Mutations in a minibinder directed at a Cuniculiplasma ABM domain-containing protein

The target, an ABM domain-containing protein from Cuniculiplasma, was modelled with the sequence: MIVVENRIRVSKDFRNEFEERFKNRQSNLKKFNGFVRNYILKPTGTDDEYVVMTLWESRKDFDSWTDSADFKESHSMPMPQGSILDRPVLKIHEVIQEI

The 89-residue minibinder began as: GEVVYENYIILKLEGEDFVIFVVFKIVIEKDGDEYKAYIYFEILKGDADYEIYEEDLENVDFEAEAEYTDDDFEDLLEDAEYNAYAFLV

Predicted starting complex, target first:
């Protein structure tokens, strides 16, 4: 099982627009083999960092999704100008324990 | 308008037996007193030893994803670059 995280600093003025972008896209993930779960994590303090967190059963399942037309289509809607405050960070980790 | 900037941003995702490159192309045109930025992307996948050279990117059929406009070139370029990196959600 792997965790894919995209860490994105979003301007407070654009939080609603950022959050709305996931309401329709997440329904497409459920149809892919090996999709486990998706979390959209919102900052709770003075930080502006969102985390888009997706769990896959295997790296191969994640790769099949990234190679799909649905992946490309889901990323065809860019954020409004000025909404992204910093260079986003992508991390991929293996899950070694789940309780 | 007149193209005044063109560059590529390449993100490499390495797997065990493969590699994925997410490639962004940023083109900025001057249009009178303002600039327009076009952001394109494509996903290239190959075996673990797959490499990308700039001449290979010239033949890629990119699709336009965003158009930004600003009268300040530096602000426009920064916005385009940050938005490109935010693509991988």
């Amino acid at each position: 099982m792997i965790v894919v995280e995209n860490r994105i600093r979003v301007s407070k003025d654009f939080r609603n627009e950022f959050e709305e972008r996931f309401k329709n896209r997440q329904s497409n993930l459920k149809k892919f083999n090996g999709f486990v779960r998706n979390y959209i994590l919102k900052p709770t303090g003075t930080d502006d960092e969102y985390v888009v967190m997706t769990l896959w059963e295997s790296r191969k399942d994640f790769d099949s999704w990234t190679d799909s037309a649905d992946f490309k289509e889901s990323h065809s809607m860019p954020m409004p100008q000025g909404s992204i405050l910093d260079r986003p960070v992508l991390k991929i980790h293996e899950v070694i324990q789940e309780i | 308008g007149e193209v005044v900037y063109e560059n590529y941003i390449i993100l490499k995702l390495e797997g065990e037996d493969f590699v994925i490159f997410v490639v962004f192309k940023i083109v900025i045109e001057k249009d009178g007193d303002e600039y327009k930025a076009y952001i394109y992307f494509e996903i290239l996948k190959g075996d673990a030893d797959y490499e990308i050279y700039e001449e290979d990117l010239e033949n890629v059929d990119f699709e336009a994803e965003a158009e930004y406009t600003d009268d300040d070139f530096e602000d426009l370029l920064e916005d385009a670059e940050y938005n490109a990196y935010a693509f991988l959600v």

The site included a helical surface of the target bearing Arg59, Asp63, Asp67, Lys72 and His75, a long loop from Ser76 to Pro88, and strand residues such as Asn6 and Val52. The binder's first three strands faced the helical surface, its fourth strand and second helix followed the loop, and its tail reached the target's strands. All structures and binding outcomes here were computed by a model, and none was measured experimentally. Each mutant of the binder was made from, and compared with, the best design so far, called the incumbent.

Glu65→Tyr + Tyr68→Phe greatly improved predicted binding and became the incumbent. On the fourth strand, Tyr65 extended the glutamate's contact with target Ser76 to Pro78, while Phe68 stayed against target Gln81 but gave up a hydrogen bond to the Met79 backbone. Aromatic rings pack well against proline, a plausible source of the gain, although the mutations were not separated.

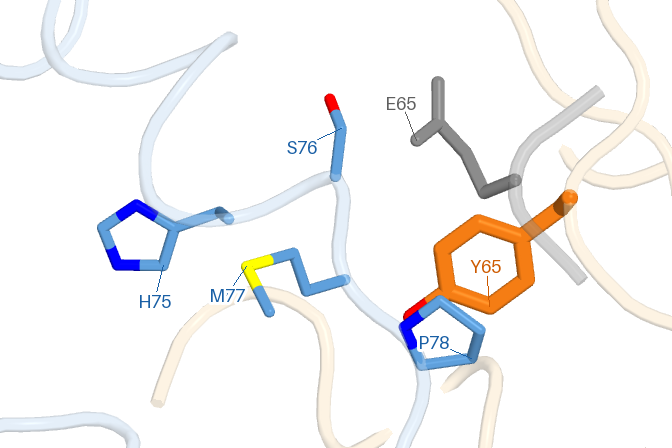
Glu65→Tyr beside target Ser76 and Pro78, with the old side chain gray, the new one orange and target residues blue. Each close-up shows one of several predicted models, with close polar atoms joined by dashes; only those that persist from model to model count as bonds in the text.

Phe41→Asp + Phe87→Gln ranked far lower. On the third strand, Phe41 had rested against target Lys72 and Ser76, whereas aspartate found no lasting partner. In the second helix, Gln87 kept target His75 and hydrogen-bonded to the Met77 backbone, but lost Phe71. The polar replacements probably could not repay the lost aromatic packing.

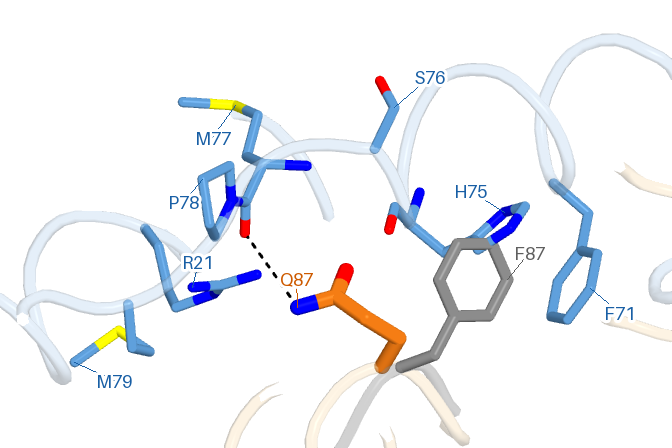
Phe87→Gln with target Phe71, His75 and Met77.

With Tyr53→Asp + Tyr82→Val, computed binding went up, and both mutations were kept. Loop position 53 had no persistent target contact in either form. In the second helix, Tyr82 had spanned target Ile84 to Arg87, while valine touched only Ile84 and Asp86. Binder Ala86 and Val89 now reached target Pro88, so the smaller residue may have let its neighbours settle closer.

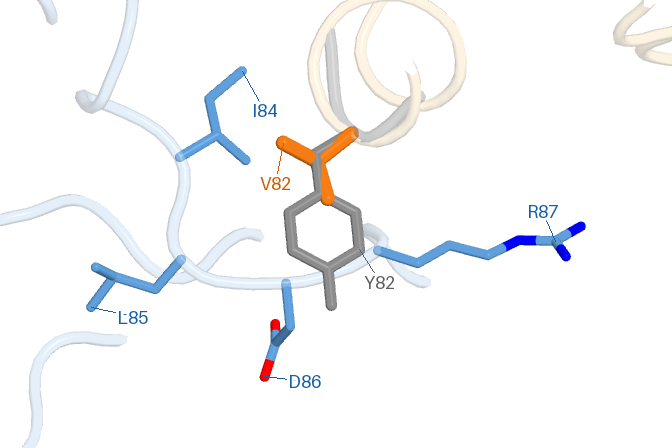
Tyr82→Val beside target Ile84 through Arg87.

Phe68→Met + Val82→Tyr was predicted to diminish binding. Methionine kept the fourth strand's contact with target Gln81, and tyrosine recovered target Leu85 and Arg87, but binder Ala86 exchanged target Pro88 for Ile84. This fitted a preference for a compact residue at 82, though losing the ring at 68 could also have mattered.

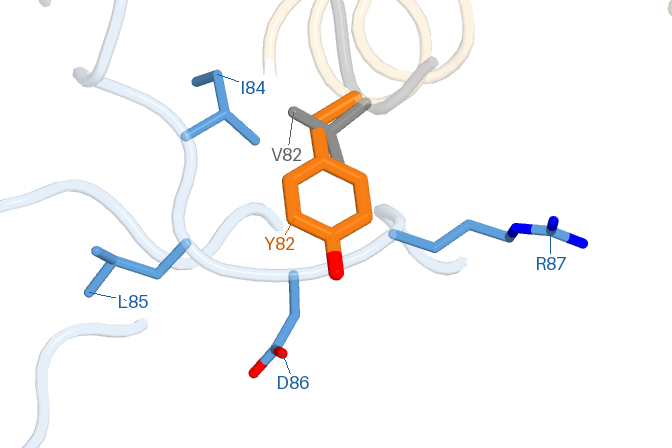
Val82→Tyr with target Ile84, Leu85, Asp86 and Arg87.

Glu16→Lys + Phe68→Met sharply reduced predicted binding. Binder loop residue Glu16 had made a backbone hydrogen bond to target Asp63, and Phe68 had lain against target Gln81. The mutant could not be placed reliably on the target, leaving no new contacts to explain the result.

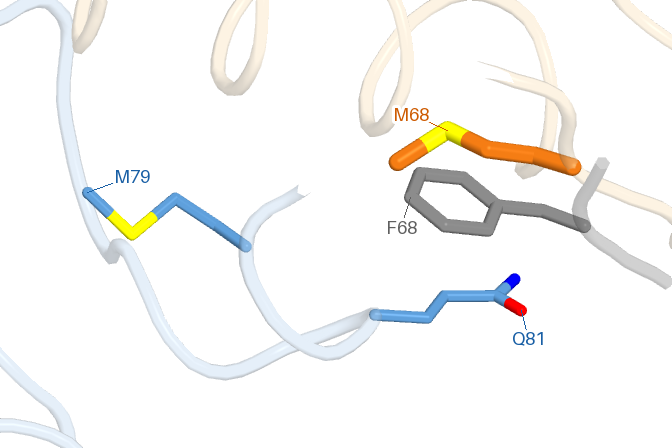
Phe68→Met near target Met79 and Gln81.

Computed binding fell steeply with Gly15→Arg + Asn83→Tyr. The loop glycine had only grazed target Asp63; arginine formed a salt bridge there and a hydrogen bond to Thr66, but approached the target's Arg59. In the second helix, Tyr83 traded asparagine's hydrogen bond to the target's Met79 backbone for others along Pro80 to Ile84. Charge repulsion or the bulkier ring may have outweighed these additions.

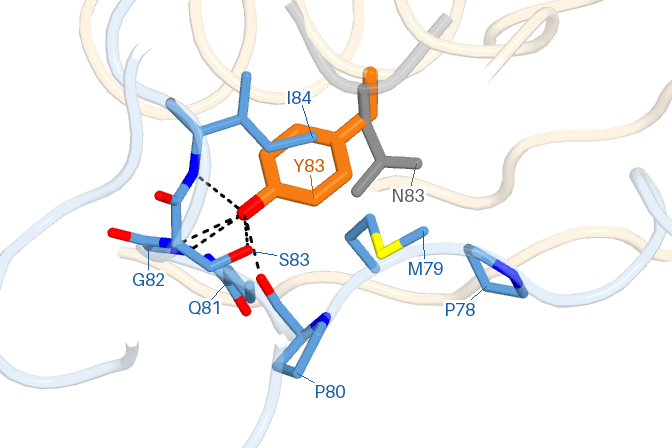
Asn83→Tyr along the target loop from Pro78 to Ile84.

The Glu14→Tyr + Asn83→Glu mutant was predicted to bind more weakly. Position 14, on the first strand, retained its backbone hydrogen bond to target Arg59. Glu83 still bonded to the target's Met79 backbone and added packing against Pro78 and Met79, where a longer, charged side chain was perhaps unwelcome.

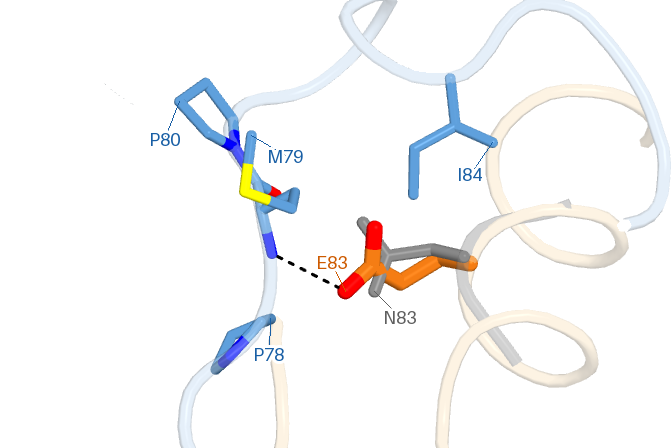
Asn83→Glu beside target Pro78 and Met79.

Tyr65→Glu + Phe68→Tyr, which restored the starting fourth strand, ranked far below the incumbent. Glu65 paired its backbone with that of target Ser76 but lost Met77 and Pro78, while Tyr68 remained on target Gln81. The binder shifted, breaking the bond from its Glu14 backbone to target Arg59. The reversal supported the value of Tyr65 and Phe68 as a pair.

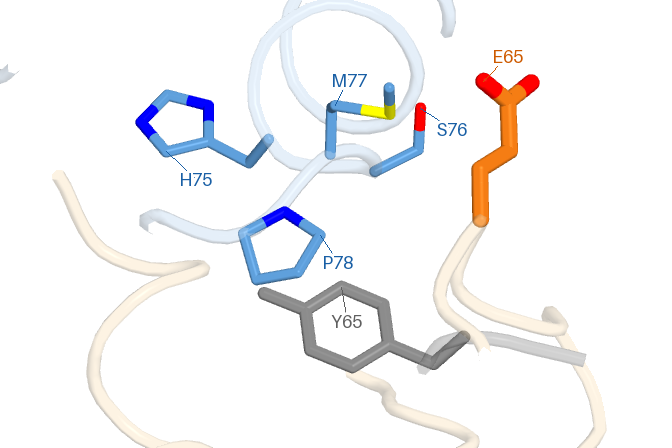
Tyr65→Glu with target Ser76, Met77 and Pro78.

Val19→Lys + Lys45→Arg was predicted to boost binding and was carried forward. Position 19, on the second strand, had no stable target contact before or after. On the third, Arg45 preserved lysine's packing and salt bridge with target Asp67, and elsewhere binder Asn83 gained target Ile84. Arginine's broad charged group may suit the carboxylate better, but such similar contacts left the cause uncertain.

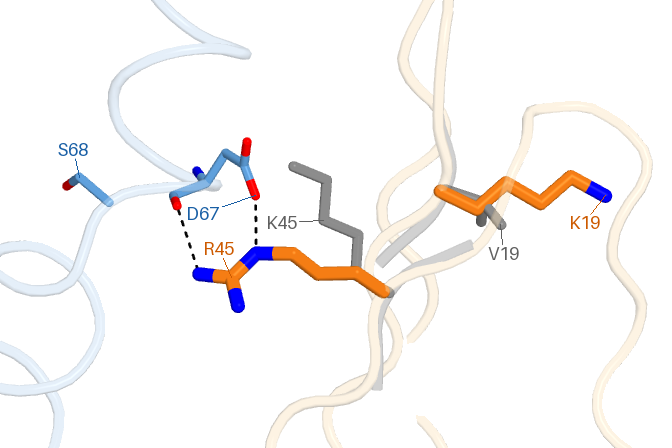
Lys45→Arg and Val19→Lys, with target Asp67 and Ser68.

Predicted binding was reduced by Phe68→Tyr + Asn83→Gln. Tyr68 kept target Gln81 and added a hydrogen bond to the Met79 backbone. Gln83 retained asparagine's bond to that backbone but touched target Pro78 instead of Ile84, and binder Tyr65 lost target Met77. The fit along the loop seemed to matter more than an extra hydrogen bond.

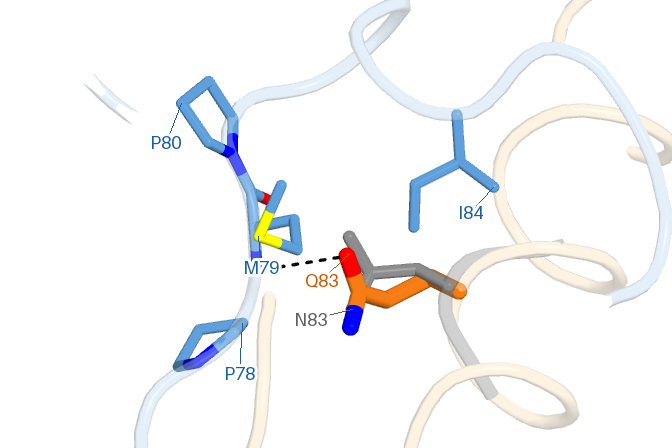
Asn83→Gln among target Pro78, Met79 and Ile84.

Tyr85→Met + Leu88→Pro ranked lower. In the second helix, Met85 kept target Arg87 and reached Pro88, which binder Ala86 lost. The new tail proline packed against target Phe22, Val52 and His75 but forfeited leucine's backbone hydrogen bond to Asn6, possibly because proline has no amide hydrogen to donate.

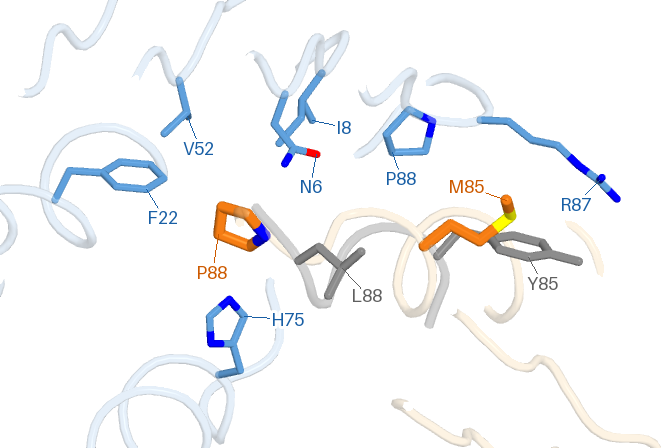
Leu88→Pro and Tyr85→Met with target Asn6, Phe22, Val52, His75, Arg87 and Pro88.

Glu63→Asp + Ala86→Glu was predicted to bind far more weakly. The shortened acid on the fourth strand maintained its salt bridge to target Lys72. In the second helix, Glu86 left alanine's partner, target Pro88, for Ile84 and a salt bridge with Arg21. Burying a charge in these largely nonpolar surroundings may have cost more than the bridge returned.

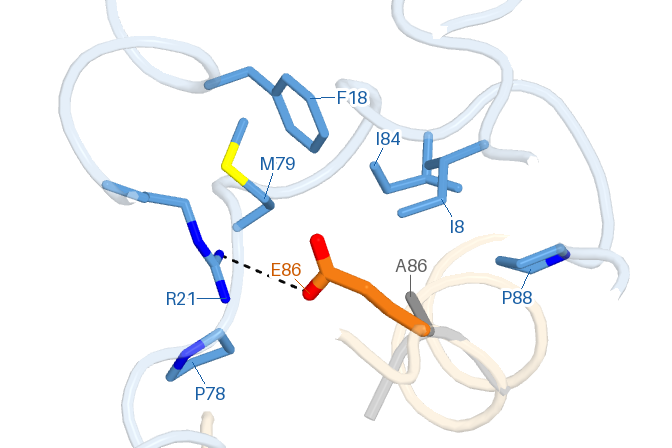
Ala86→Glu among target Arg21, Ile84 and Pro88.

Tyr65→Phe + Asp79→Tyr left predicted binding essentially unchanged, and the incumbent stood. Phe65 covered target Ser76, Met77 and Pro78 as tyrosine had, suggesting that the hydroxyl was dispensable. In the second helix, Tyr79 lost aspartate's hydrogen bond to target Gln81 but stayed against it and reached Gly82.

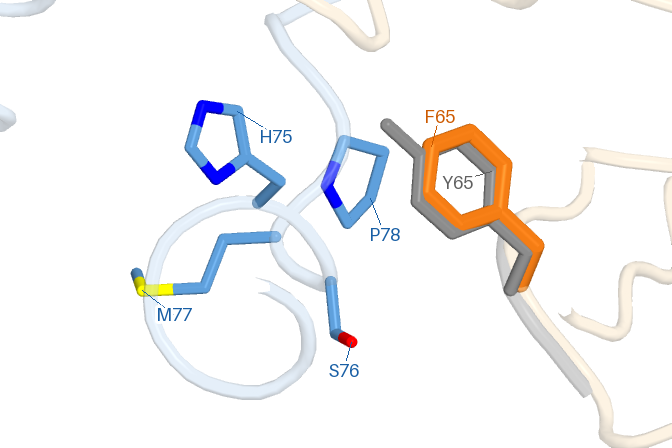
Tyr65→Phe beside target Ser76, Met77 and Pro78.

With Asn83→Ser + Val89→Leu, computed binding went down. Serine, probably too short, lost asparagine's contacts with target Met79 and Ile84 and only brushed Pro78. At the binder's terminus, leucine kept target Ile8 and the backbone bond to Arg25, but exchanged Asn6, Val52 and Pro88 for the target's Phe18.

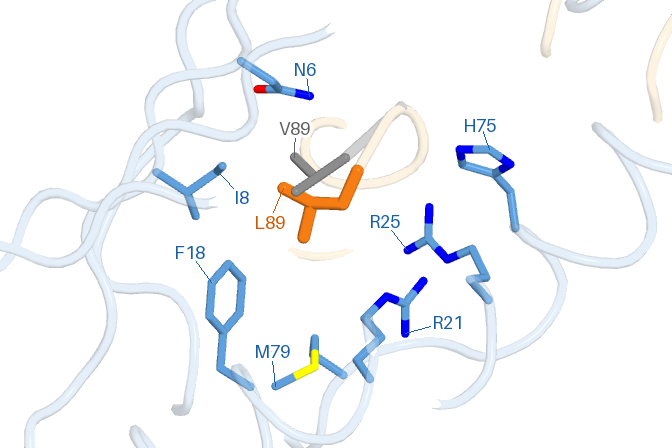
Val89→Leu with target Asn6, Ile8, Phe18 and Arg25.

Gly15→Tyr + Tyr85→Val was predicted to diminish binding greatly. Where glycine had scarcely met the target, Tyr15 lay against its Asp63 and hydrogen-bonded to Thr66, while binder Phe18 lost that aspartate. Val85 kept target Arg87 and gained Pro88 as binder Ala86 lost it. Both new residues may have displaced useful contacts.

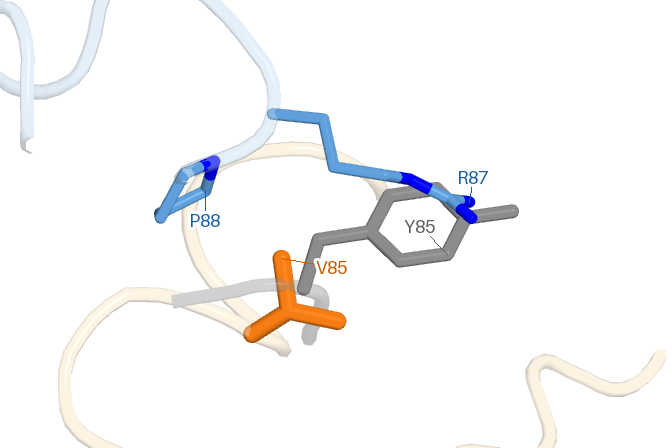
Tyr85→Val beside target Arg87 and Pro88.

Ala66→Leu + Tyr85→His ranked much lower. Leu66 retained alanine's fourth-strand contact with target Pro78, and His85 added target Pro88 to Arg87. However, the binder moved, and its Leu13, Glu14 and Phe18 lost target Thr66, Arg59 and Asp63, respectively. Extra bulk at 66 could have forced the shift, though histidine may have contributed.

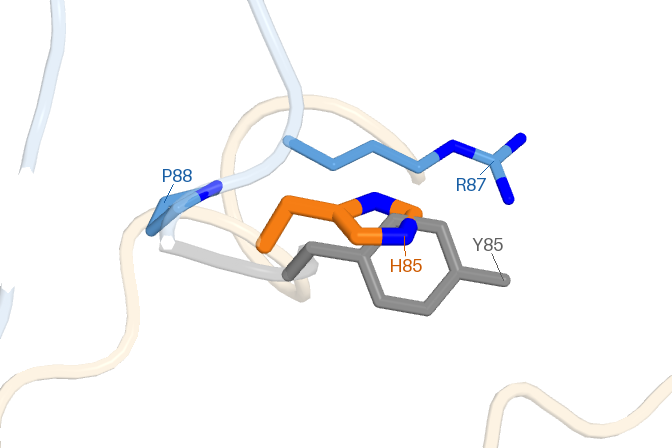
Tyr85→His with target Arg87 and Pro88.

The best design overall carried Val19→Lys + Lys45→Arg + Tyr53→Asp + Glu65→Tyr + Tyr68→Phe + Tyr82→Val and ranked far above the start in predicted binding. Its sequence was: GEVVYENYIILKLEGEDFKIFVVFKIVIEKDGDEYKAYIYFEILRGDADYEIDEEDLENVDFEAYAEFTDDDFEDLLEDAEVNAYAFLV

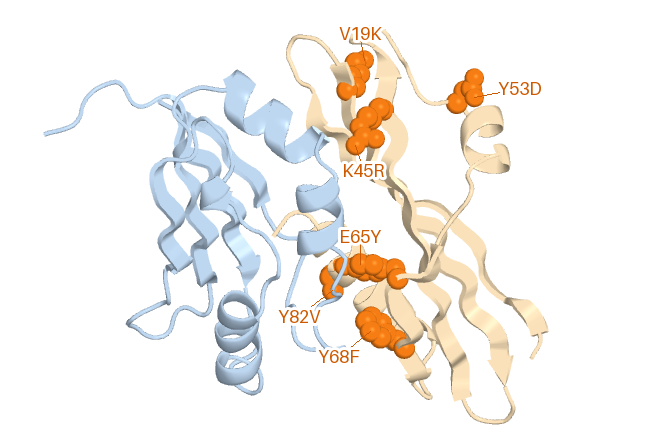
The final complex, with the target pale blue, the binder pale orange and side chains that differ from the start as orange spheres.

The predictions favored a close fit along the target's long loop, although paired mutations made each positional preference an inference. That fit came from aromatic residues at binder position 65, over target Ser76 to Pro78, and at 68, preferably phenylalanine, against target Gln81. The binder's second helix was best served by compact Val82 and Ala86, Asn83 bonded to the target's Met79 backbone, and Tyr85 on target Arg87. Against the target's helical surface, the favored design set Phe41 on Lys72 and Phe87 on His75, with binder Arg45 pairing with target Asp67 and binder Glu42 and Glu63 with target Lys72. Its tail residues Leu88 and Val89 engaged the target's strands.

The predictions disfavored mutants with polar replacements at binder positions 41 and 87, larger residues at 15, 66 or 86, proline at 88, leucine at 89, or any of the substitutes tried at 83 and 85. New hydrogen bonds and salt bridges generally did not raise predicted binding when existing packing was lost along the way.